# A minibinder against bacterial peptide deformylase

Target, bacterial peptide deformylase: MAVQKVVTYGHKALREVCANITDFSNVDILINDLFDTMYEFDGIGLACNQIGINKRMFVVDITHTKECDTPLVFMNGKIEKGTGSCVDSEGCLSLPDIRINVERFDTITYSYVDENFEKCSKEFSGMLATVIQHENDHLDGKLITDYATPTDLLKYDKALKLMKSNNVR

Starting binder: MILYEEFKNGREFKFERDPRLEKRFEYLQERKKKSGGKSGISEERKIKVTRWFLRLRARAENEDVKLDF

Backbone model:
């Protein structure tokens, strides 16, 4: 149970499509590492490939809001259905000081394996749906910069180039 | 993912006990047991989680906050 390093823009791990988890024997340690890391860096969600691990898992904690009263763990998740639309200004622990307006489904049906290793299919809406879609994108090698307008890209050009140059791999 | 706004300089959180925060500690305690950890989360870890919670609550509630680290 330890704070891990968060990889940043340009690191190969952020562009990998993460593999489904088939061996759950060490997952509890990894779950705890994700939460510790997320809390250390003031996040509300964190995916495995953001700490360099190629597994389809992420954690969410929005218990500071009225929307949810428990932290959540999602493994091997898939968006089965999405309806509605909302646009929010999103930040990312892997993209310090960058904010992109991203259009998301307002409501999703998400199938996944929970922290008790039980298969679930549930409907999520609001902030929770936005966070789930954001973290799910990470597992598919997608970043919020993929949604950036040309204006956003010009605004952040130097910061993105610097981060990419620091990730020479 | 982060959905938060930066808090500027000079703001301090007044320390309050919040039932949601206590539930958070209980959850972390159970997570530690599931990973084979020792009893109890450290006081240092409780401070970090408390700081996280209060900063995010303040952003969500749009209240003035002093961050003193």
């Amino acid at each position: 149970m330890a704070v891990q390093k968060v990889v940043t823009y340009g690191h190969k791990a952020l562009r990998e499509v993460c593999a489904n988890i088939t061996d759950f024997s060490n997952v509890d340690i990894l779950i705890n590492d994700l939460f510790d890391t997320m809390y250390e860096f003031d996040g509300i969600g964190l995916a495995c490939n953001q700490i360099g691990i190629n597994k389809r898992m992420f954690v969410v904690d929005i218990t500071h809001t009225k929307e949810c009263d428990t932290p959540l763990v999602f493994m091997n998740g898939k968006i089965e259905k999405g309806t509605g639309s909302c646009v929010d200004s999103e930040g990312c622990l892997s993209l310090p000081d960058i904010r992109i307006n991203v259009e998301r489904f307002d409501t999703i049906t998400y199938s996944y394996v929970d922290e008790n290793f039980e298969k679930c299919s549930k409907e999520f809406s609001g902030m929770l749906a936005t966070v789930i879609q954001h973290e799910n994108d990470h597992l598919d090698g997608k970043l919020i910069t993929d949604y950036a307008t040309p204006t956003d890209l010009l605004k952040y050009d130097k910061a993105l180039k610097l981060m990419k140059s620091n990730n020479v791999r | 993912m982060i959905l938060y706004e930066e808090f500027k300089n000079g703001r301090e959180f007044k320390f309050e006990r919040d039932p949601r925060l206590e539930k958070r500690f209980e959850y972390l305690q159970e997570r530690k047991k599931k990973s084979g950890g020792k009893s109890g989360i450290s006081e240092e870890r409780k401070i970090k989680v408390t700081r996280w919670f209060l900063r995010l609550r303040a952003r969500a509630e749009n209240e003035d906050v002093k961050l003193d680290f």

All structures and outcomes described here were computed, and none has been confirmed by measurement.

## The face of binder helix 2

The first variant combined Arg24Tyr and Ser35Lys in the binder's helix 2. Arg24 had formed a salt bridge with target Asp61, hydrogen-bonded to Tyr39 and lain against Pro71, while Ser35 had touched target Asp28 and Ile29 and hydrogen-bonded to Asn32. Predicted binding was much weaker, and the starting design remained the incumbent. The variant had no reliable placement on the target. Losing the charge at 24 or crowding the site at 35 could each have been responsible.

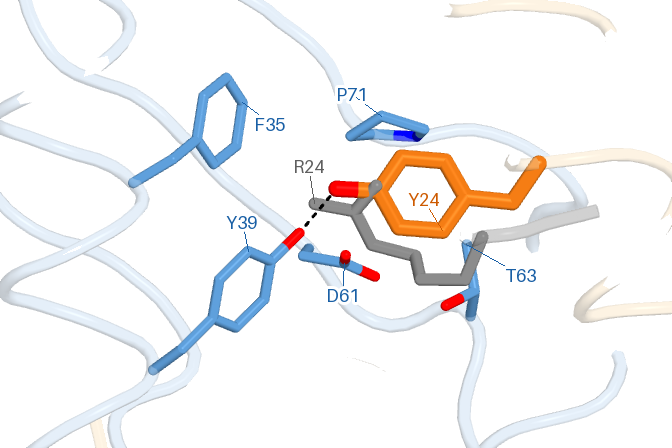
Arg24Tyr near target Tyr39, Asp61 and Pro71, with the old side chain in gray, the new one in orange and target residues in blue. Dashes in these pictures mark polar contacts in a single prediction; the discussion ignores those that don't recur across predictions.

Arg31Tyr replaced a binder residue that formed salt bridges with target Asp28 and Glu115, hydrogen-bonded to Asn32 and the Asp28 backbone, and rested on Ile31. The result was a large predicted loss, with no dependable bound arrangement. Tyrosine carries no positive charge and probably could not take over arginine's role between the target's carboxylates.

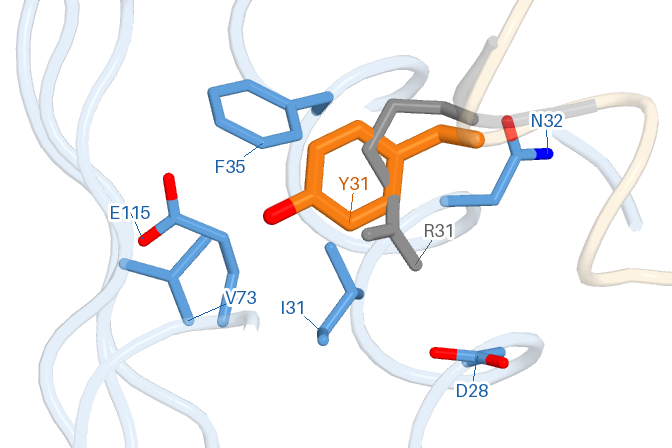
Arg31Tyr beside target Asp28, Ile31, Asn32 and Glu115.

Tyr27Phe was next paired with Lys48Ala. Binder Tyr27 had lain against target Phe35 and Pro71 and hydrogen-bonded to Glu115, and Lys48, in helix 3, had formed a salt bridge with target Glu40. The modelled interaction got weaker, and the binder's position became uncertain. Each mutation removed a polar group that had engaged a target glutamate, so either may have contributed.

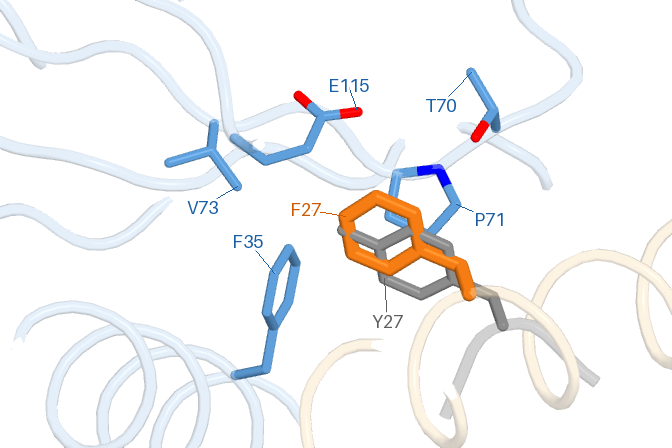
Tyr27Phe beside target Phe35, Pro71 and Glu115.

## The C-terminal tail and the adjoining helices

Asp68Leu changed the binder's penultimate residue, which had made no consistent contact with the target. It produced a predicted gain and became the incumbent. Leu68 lay against target Gly91, Cys92 and Leu93, and its backbone hydrogen-bonded to that of Ile44. A nonpolar side chain probably suited this surface better than a carboxylate, which is costly to strip of water, and so helped seat the tail.

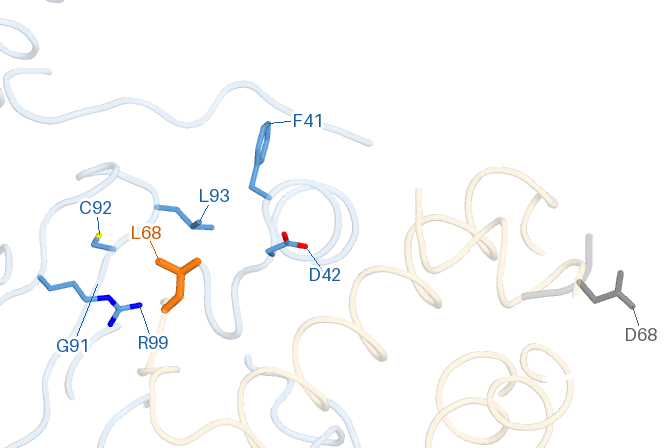
Asp68Leu near target Gly91, Cys92 and Leu93, with the old binder superimposed on the new pose.

On this background, Arg20His was combined with Leu67Asn. Binder Arg20 had hydrogen-bonded to the backbone of target His64. Leu67 had touched target Asp88 and Met127, with backbone hydrogen bonds to Gly91 and Arg99. Predicted binding was weaker. His20 made no lasting contact, and Asn67 kept only the bond to Gly91. The shorter reach at 20 and the loss of nonpolar packing at 67 were both plausible causes.

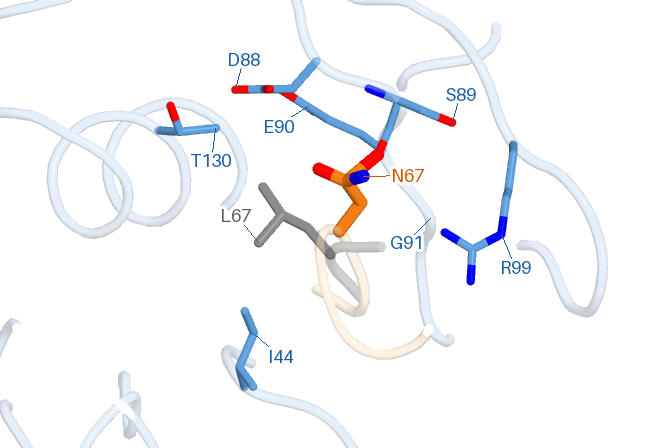
Leu67Asn near target Asp88, Gly91 and Arg99.

Another variant joined Tyr27Phe to Leu56Asp. Binder Tyr27 still touched target Phe35, Pro71 and Glu115, and Leu56, in helix 3, rested on target His64. The modelled interaction got much weaker, and no trustworthy complex emerged. Besides deleting the hydroxyl that bonded to Glu115, the variant put a charge where a hydrophobic side chain had packed. The cost of Tyr27Phe alone remained unknown.

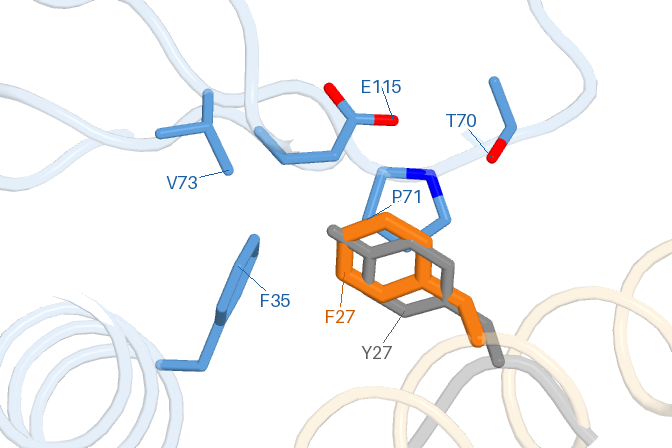
Tyr27Phe with target Phe35, Pro71, Val73 and Glu115.

Phe69Leu altered the binder's last residue, whose ring sat among target Ile44, Glu90, Thr130, Val131 and His134 and whose backbone bonded to Gly91 and Leu93. Predicted binding was essentially unchanged, and the incumbent kept Phe69. Leucine preserved the backbone bonds and all the packing except that on Thr130, while binder Leu68 picked up target Asp42. This pocket apparently did not require an aromatic ring.

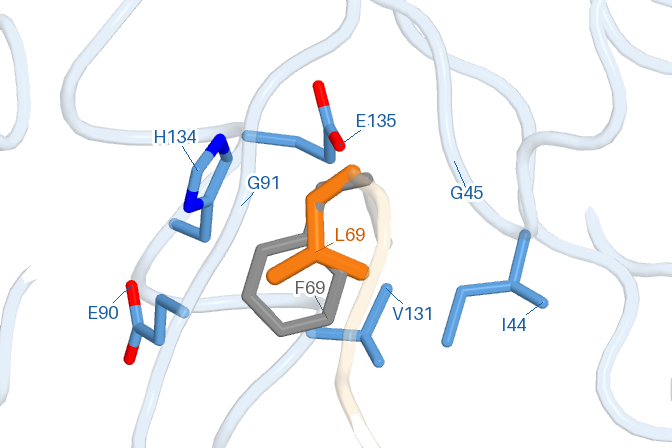
Phe69Leu among target Ile44, Glu90, Val131 and His134.

## Helices 2 and 3 along the target's Asp28–Glu40 stretch

Arg45Gln removed a helix 3 charge that had formed a salt bridge with target Asp36. The modelled interaction got stronger, and this variant, retaining Leu68, became the incumbent. Gln45 rested on target Met1, and binder Lys48 took over the pairing with Asp36, although binder Arg59 lost its salt bridge to target Asp42. The arginine may have been dispensable because a neighbouring lysine could serve the same carboxylate.

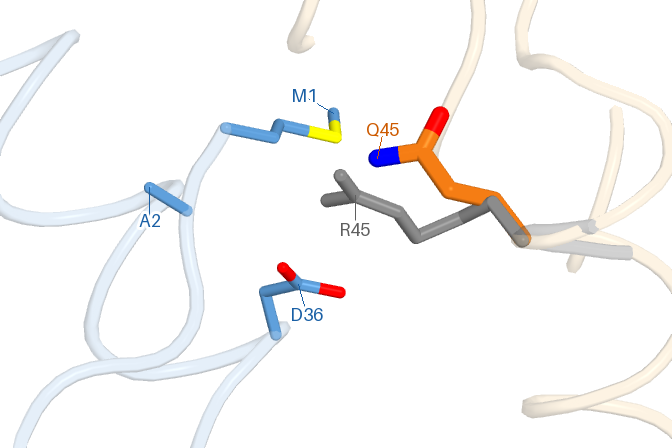
Arg45Gln near target Met1 and Asp36.

Ser35Arg was then tested with Leu67Val. Binder Ser35 had sat against target Asp28, Ile29 and Asn32, and Leu67 had touched target Asp88 and Met127, with a backbone bond to Arg99. A large predicted loss followed. Arg35 contacted only Ile29, and Val67 merely grazed target Ile44 and Arg99. Binder Arg31 also lost its hydrogen bonds involving backbone atoms at target Asp28 and Asn32. The long arginine may have displaced helix 2, and valine may have been too short to reach Met127.

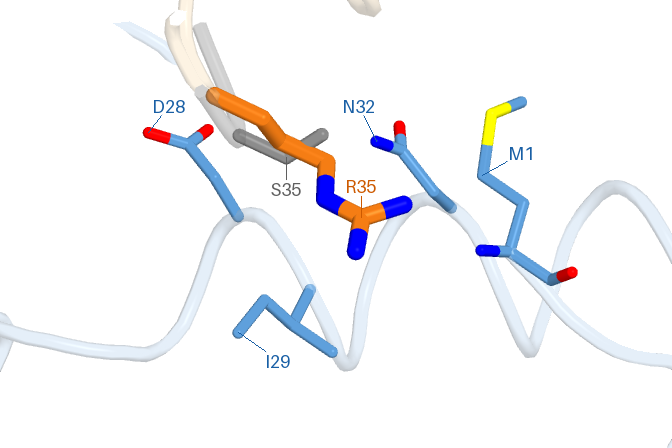
Ser35Arg near target Asp28, Ile29 and Asn32.

Arg31Pro and Lys66Tyr replaced, respectively, the binder arginine bridging target Asp28 and Glu115 and a tail lysine with no persistent contact. Predicted binding was far weaker. Tyr66 touched target Asp42 and bonded to its backbone, but Pro31 held no stable contact. Binder Tyr27 lost target Glu115, and binder Leu28 lost target Tyr39. Proline lacks both the charge and the backbone NH used within a helix, making it the likelier cause, though it was not tested alone.

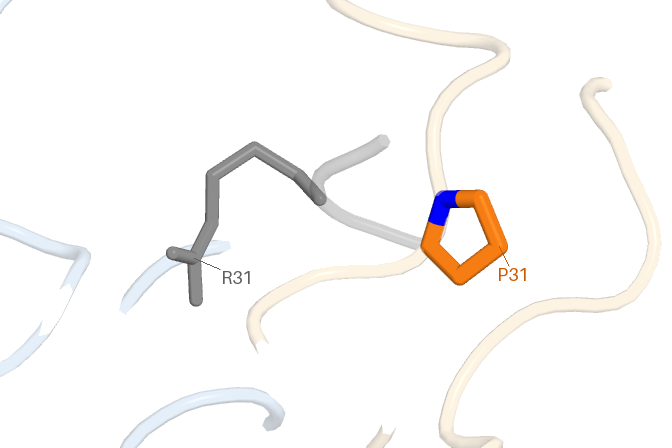
Arg31Pro with the old binder superimposed on the new pose and no target residue near enough to be drawn.

Arg24Ile was combined with Phe53Pro. In the incumbent, binder Arg24 paired with target Asp61, hydrogen-bonded to Thr63 and touched Pro71, while Phe53 lay on target His64. This gave a large predicted loss, and the binder could not be placed with confidence. Isoleucine could not form the salt bridge, and proline may have distorted helix 3.

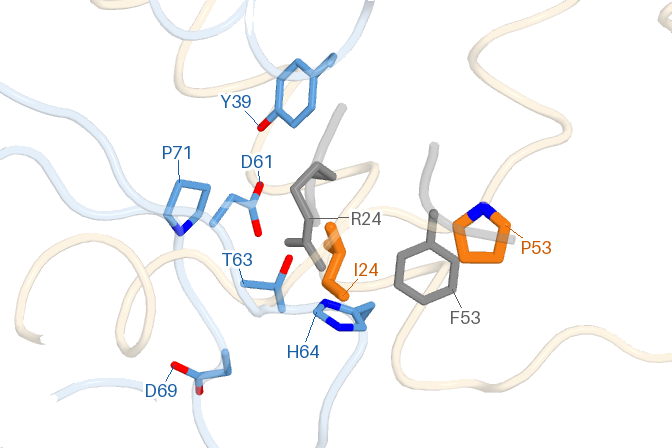
Arg24Ile and Phe53Pro near target Asp61, Thr63, His64 and Pro71, with the variant superimposed on the earlier design's pose.

## The tail pocket and the helical contacts beside it

Leu67Tyr and Phe69Met were introduced together in the tail. Binder Leu67 had touched target Asp88 and Met127, and Phe69 had packed against target Glu90, Thr130, Val131 and His134. Predicted binding was stronger, and both mutations joined Gln45 and Leu68 in the new incumbent. Tyr67 kept Met127 and the backbone bond to Arg99, reached target Ile44 and hydrogen-bonded to His64. Met69 packed on target Ile44, Glu90, Val131 and His134, and its backbone added bonds to Gln50 and His134 while keeping those to Gly91 and Leu93. Tyrosine's reach and methionine's flexibility may both have helped, but their contributions were not separated.

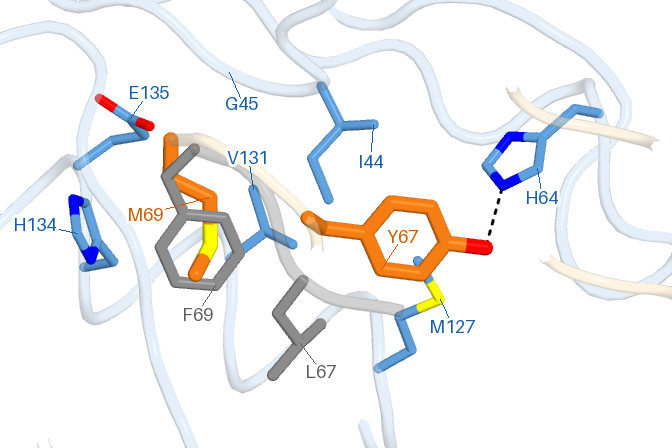
Phe69Met and Leu67Tyr among target Ile44, His64, Met127, Val131 and His134.

Ser35Ala and Trp52Phe each removed a hydrogen-bonding group. Binder Ser35 had bonded to target Asn32, and Trp52 had bonded to the backbone of target Gly43 while lying against Tyr39, Asp42 and Asp61. The modelled interaction got much weaker. Ala35 touched target Ile29 and Asn32, and Phe52 touched Tyr39, Asp42, Gly43 and Ile44, but neither retained its hydrogen bond. Binder Arg31 again lost its backbone-mediated bonds to target Asp28 and Asn32. Packing alone seemed a poor substitute at one or both sites.

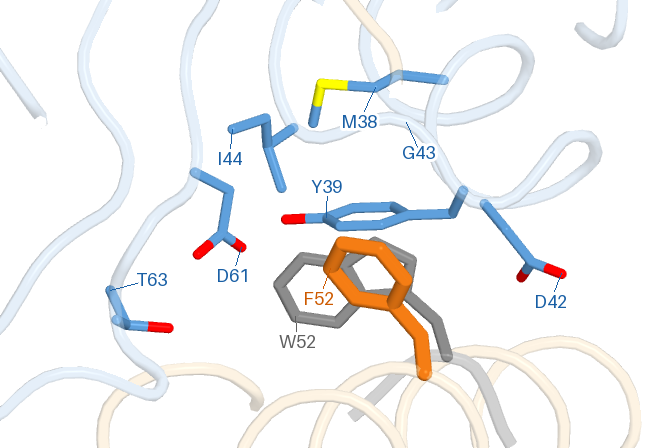
Trp52Phe near target Tyr39, Asp42, Gly43 and Asp61.

The next variant carried Arg24Trp and Leu68Val. Binder Arg24 had paired with target Asp61 and touched Tyr39 and Pro71, and Leu68 had packed on target Gly91 and Leu93, with a backbone bond to Ile44. The predicted loss was large. Val68 kept the same partners, whereas Trp24 exchanged the salt bridge for hydrogen bonds to Tyr39 and Asp61. Binder Tyr27 lost its bond to target Glu115, and binder Leu28 left target Met1 and Tyr39. This pattern suggested that the bulky, neutral tryptophan had disturbed helix 2, without excluding a cost from valine.

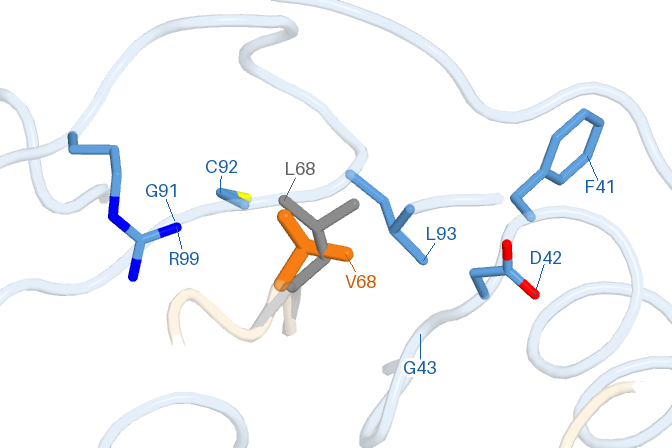
Leu68Val near target Gly91, Cys92 and Leu93.

Ile41Met, at a binder loop position with no regular target contact, accompanied Leu68Phe, at the tail position lying on target Gly91 and Leu93. Predicted binding was weaker. Met41 also stayed clear of the target, Phe68 kept leucine's contacts and added Cys92, and binder Gln45 lost target Met1. These contacts did not clearly explain the outcome.

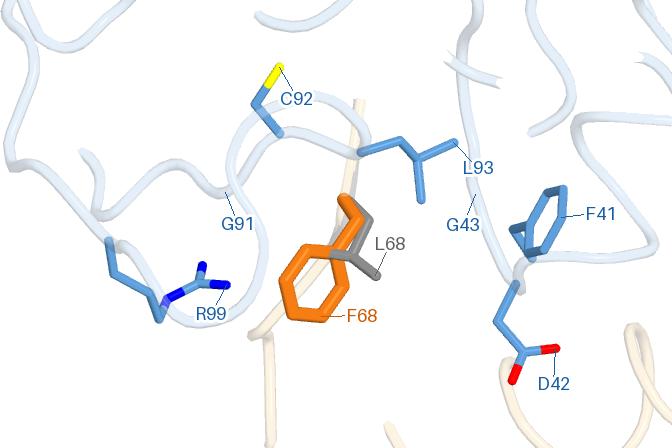
Leu68Phe beside target Gly91, Cys92 and Leu93.

## The target's Asp28–Glu115 patch

Arg31Tyr was tested alone on the current incumbent, in which binder Arg31 still linked target Asp28, Asn32 and Glu115. The modelled interaction again got much weaker. Tyr31 hydrogen-bonded to Asp28 and touched target Ile31 but formed no salt bridge. Binder Leu28 lost target Met1 and Tyr39, and binder Lys34 stopped packing on Asp28. The remodelled tail evidently could not compensate for the missing arginine.

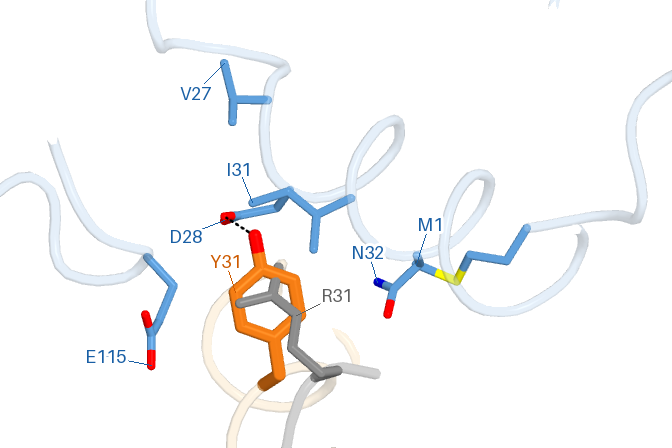
Arg31Tyr near target Asp28, Ile31, Asn32 and Glu115.

Arg31Ile replaced the same bridging residue, together with Arg59Gln at a binder position that only brushed target Asp42. Predicted binding was much weaker. Ile31 packed on target Ile31 and Phe35 without polar bonds, and Gln59 had no consistent partner. Binder Lys34 also lost its salt bridge to target Glu115. As with tyrosine and proline, the missing charge and hydrogen bonds at 31 were the probable cause, although Arg59Gln may have contributed.

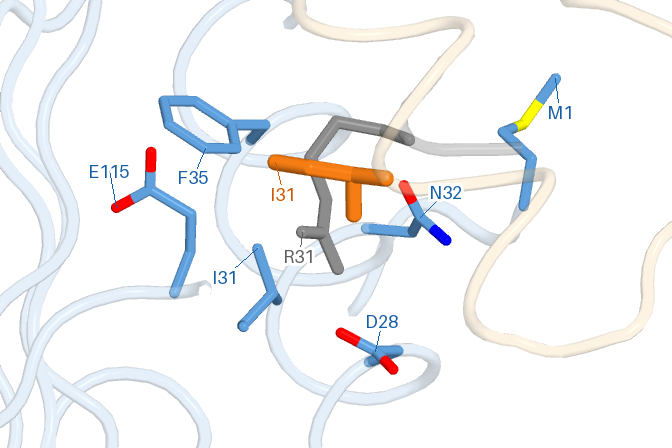
Arg31Ile near target Asp28, Ile31, Phe35 and Glu115.

## Contacts with target Arg99 and His64

Lys66Asn changed a tail residue that now rested against target Arg99. Predicted binding stayed about the same, and the incumbent retained lysine. Asn66 kept the contact and added a hydrogen bond to Arg99, which may have been worth little more than the bonds to water it replaced.

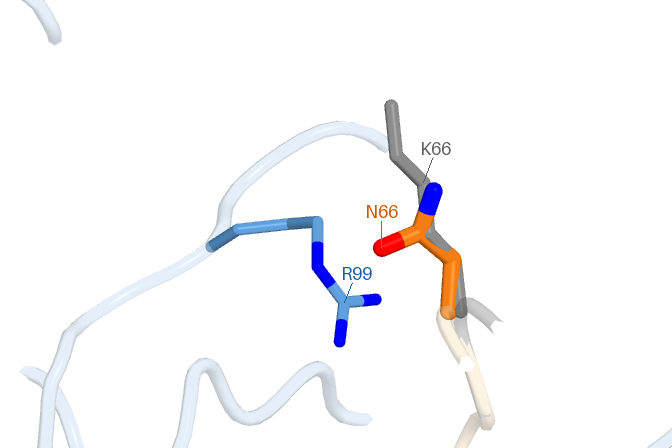
Lys66Asn beside target Arg99.

Phe53Tyr added a hydroxyl to the binder ring lying on target His64. There was no appreciable predicted gain or loss, and Phe53 was kept. Tyr53 packed on His64 as before, and its hydroxyl apparently found no target partner.

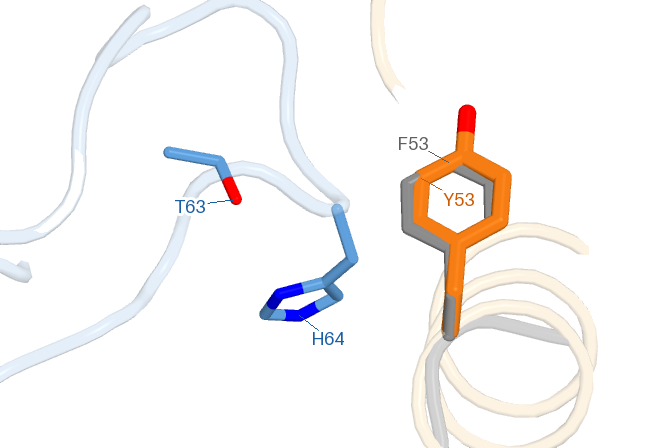
Phe53Tyr beside target Thr63 and His64.

## The interface as a whole

The best design carried Arg45Gln, Leu67Tyr, Asp68Leu and Phe69Met. Its predicted binding was much stronger than that of the starting binder, and its interface was modelled with confidence.

Final binder: MILYEEFKNGREFKFERDPRLEKRFEYLQERKKKSGGKSGISEEQKIKVTRWFLRLRARAENEDVKYLM

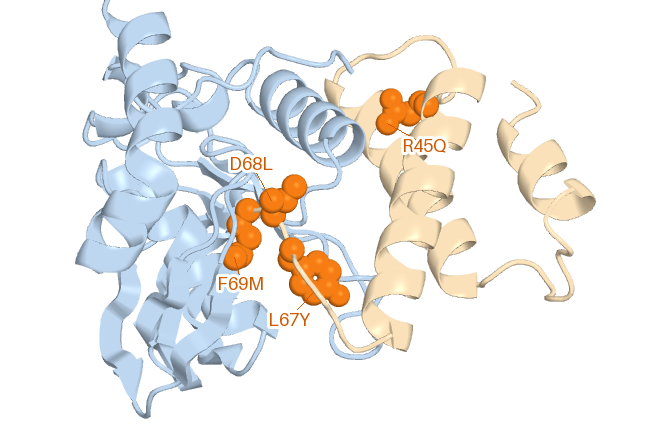
The final complex, with the target in pale blue, the binder in pale orange and side chains that differ from the start as orange spheres.

In the binder's tail, the predictions favored a backbone bonded to target Ile44, Gly91 and Leu93, with leucine rather than aspartate at 68. Position 69 suited a sizeable nonpolar side chain against target Val131 and His134. Phenylalanine and leucine were comparable there, and methionine was favored together with Tyr67, which spanned target His64 and Met127.

On the helices, the predictions most clearly favored Arg31 between target Asp28 and Glu115. Evidence from paired mutations also supported Arg24 at target Asp61, Tyr27 at Glu115, a small polar Ser35 at Asn32, Lys48 at Asp36 and Glu40, and Trp52 at the Gly43 backbone. Glutamine was preferred to arginine at 45, while 53 accepted either phenylalanine or tyrosine and 66 either lysine or asparagine. The predictions argued against neutral replacements for Arg31 and, less directly, against neutral residues at 24, long side chains at 35, short ones at 67, aspartate at 56 and proline within either helix.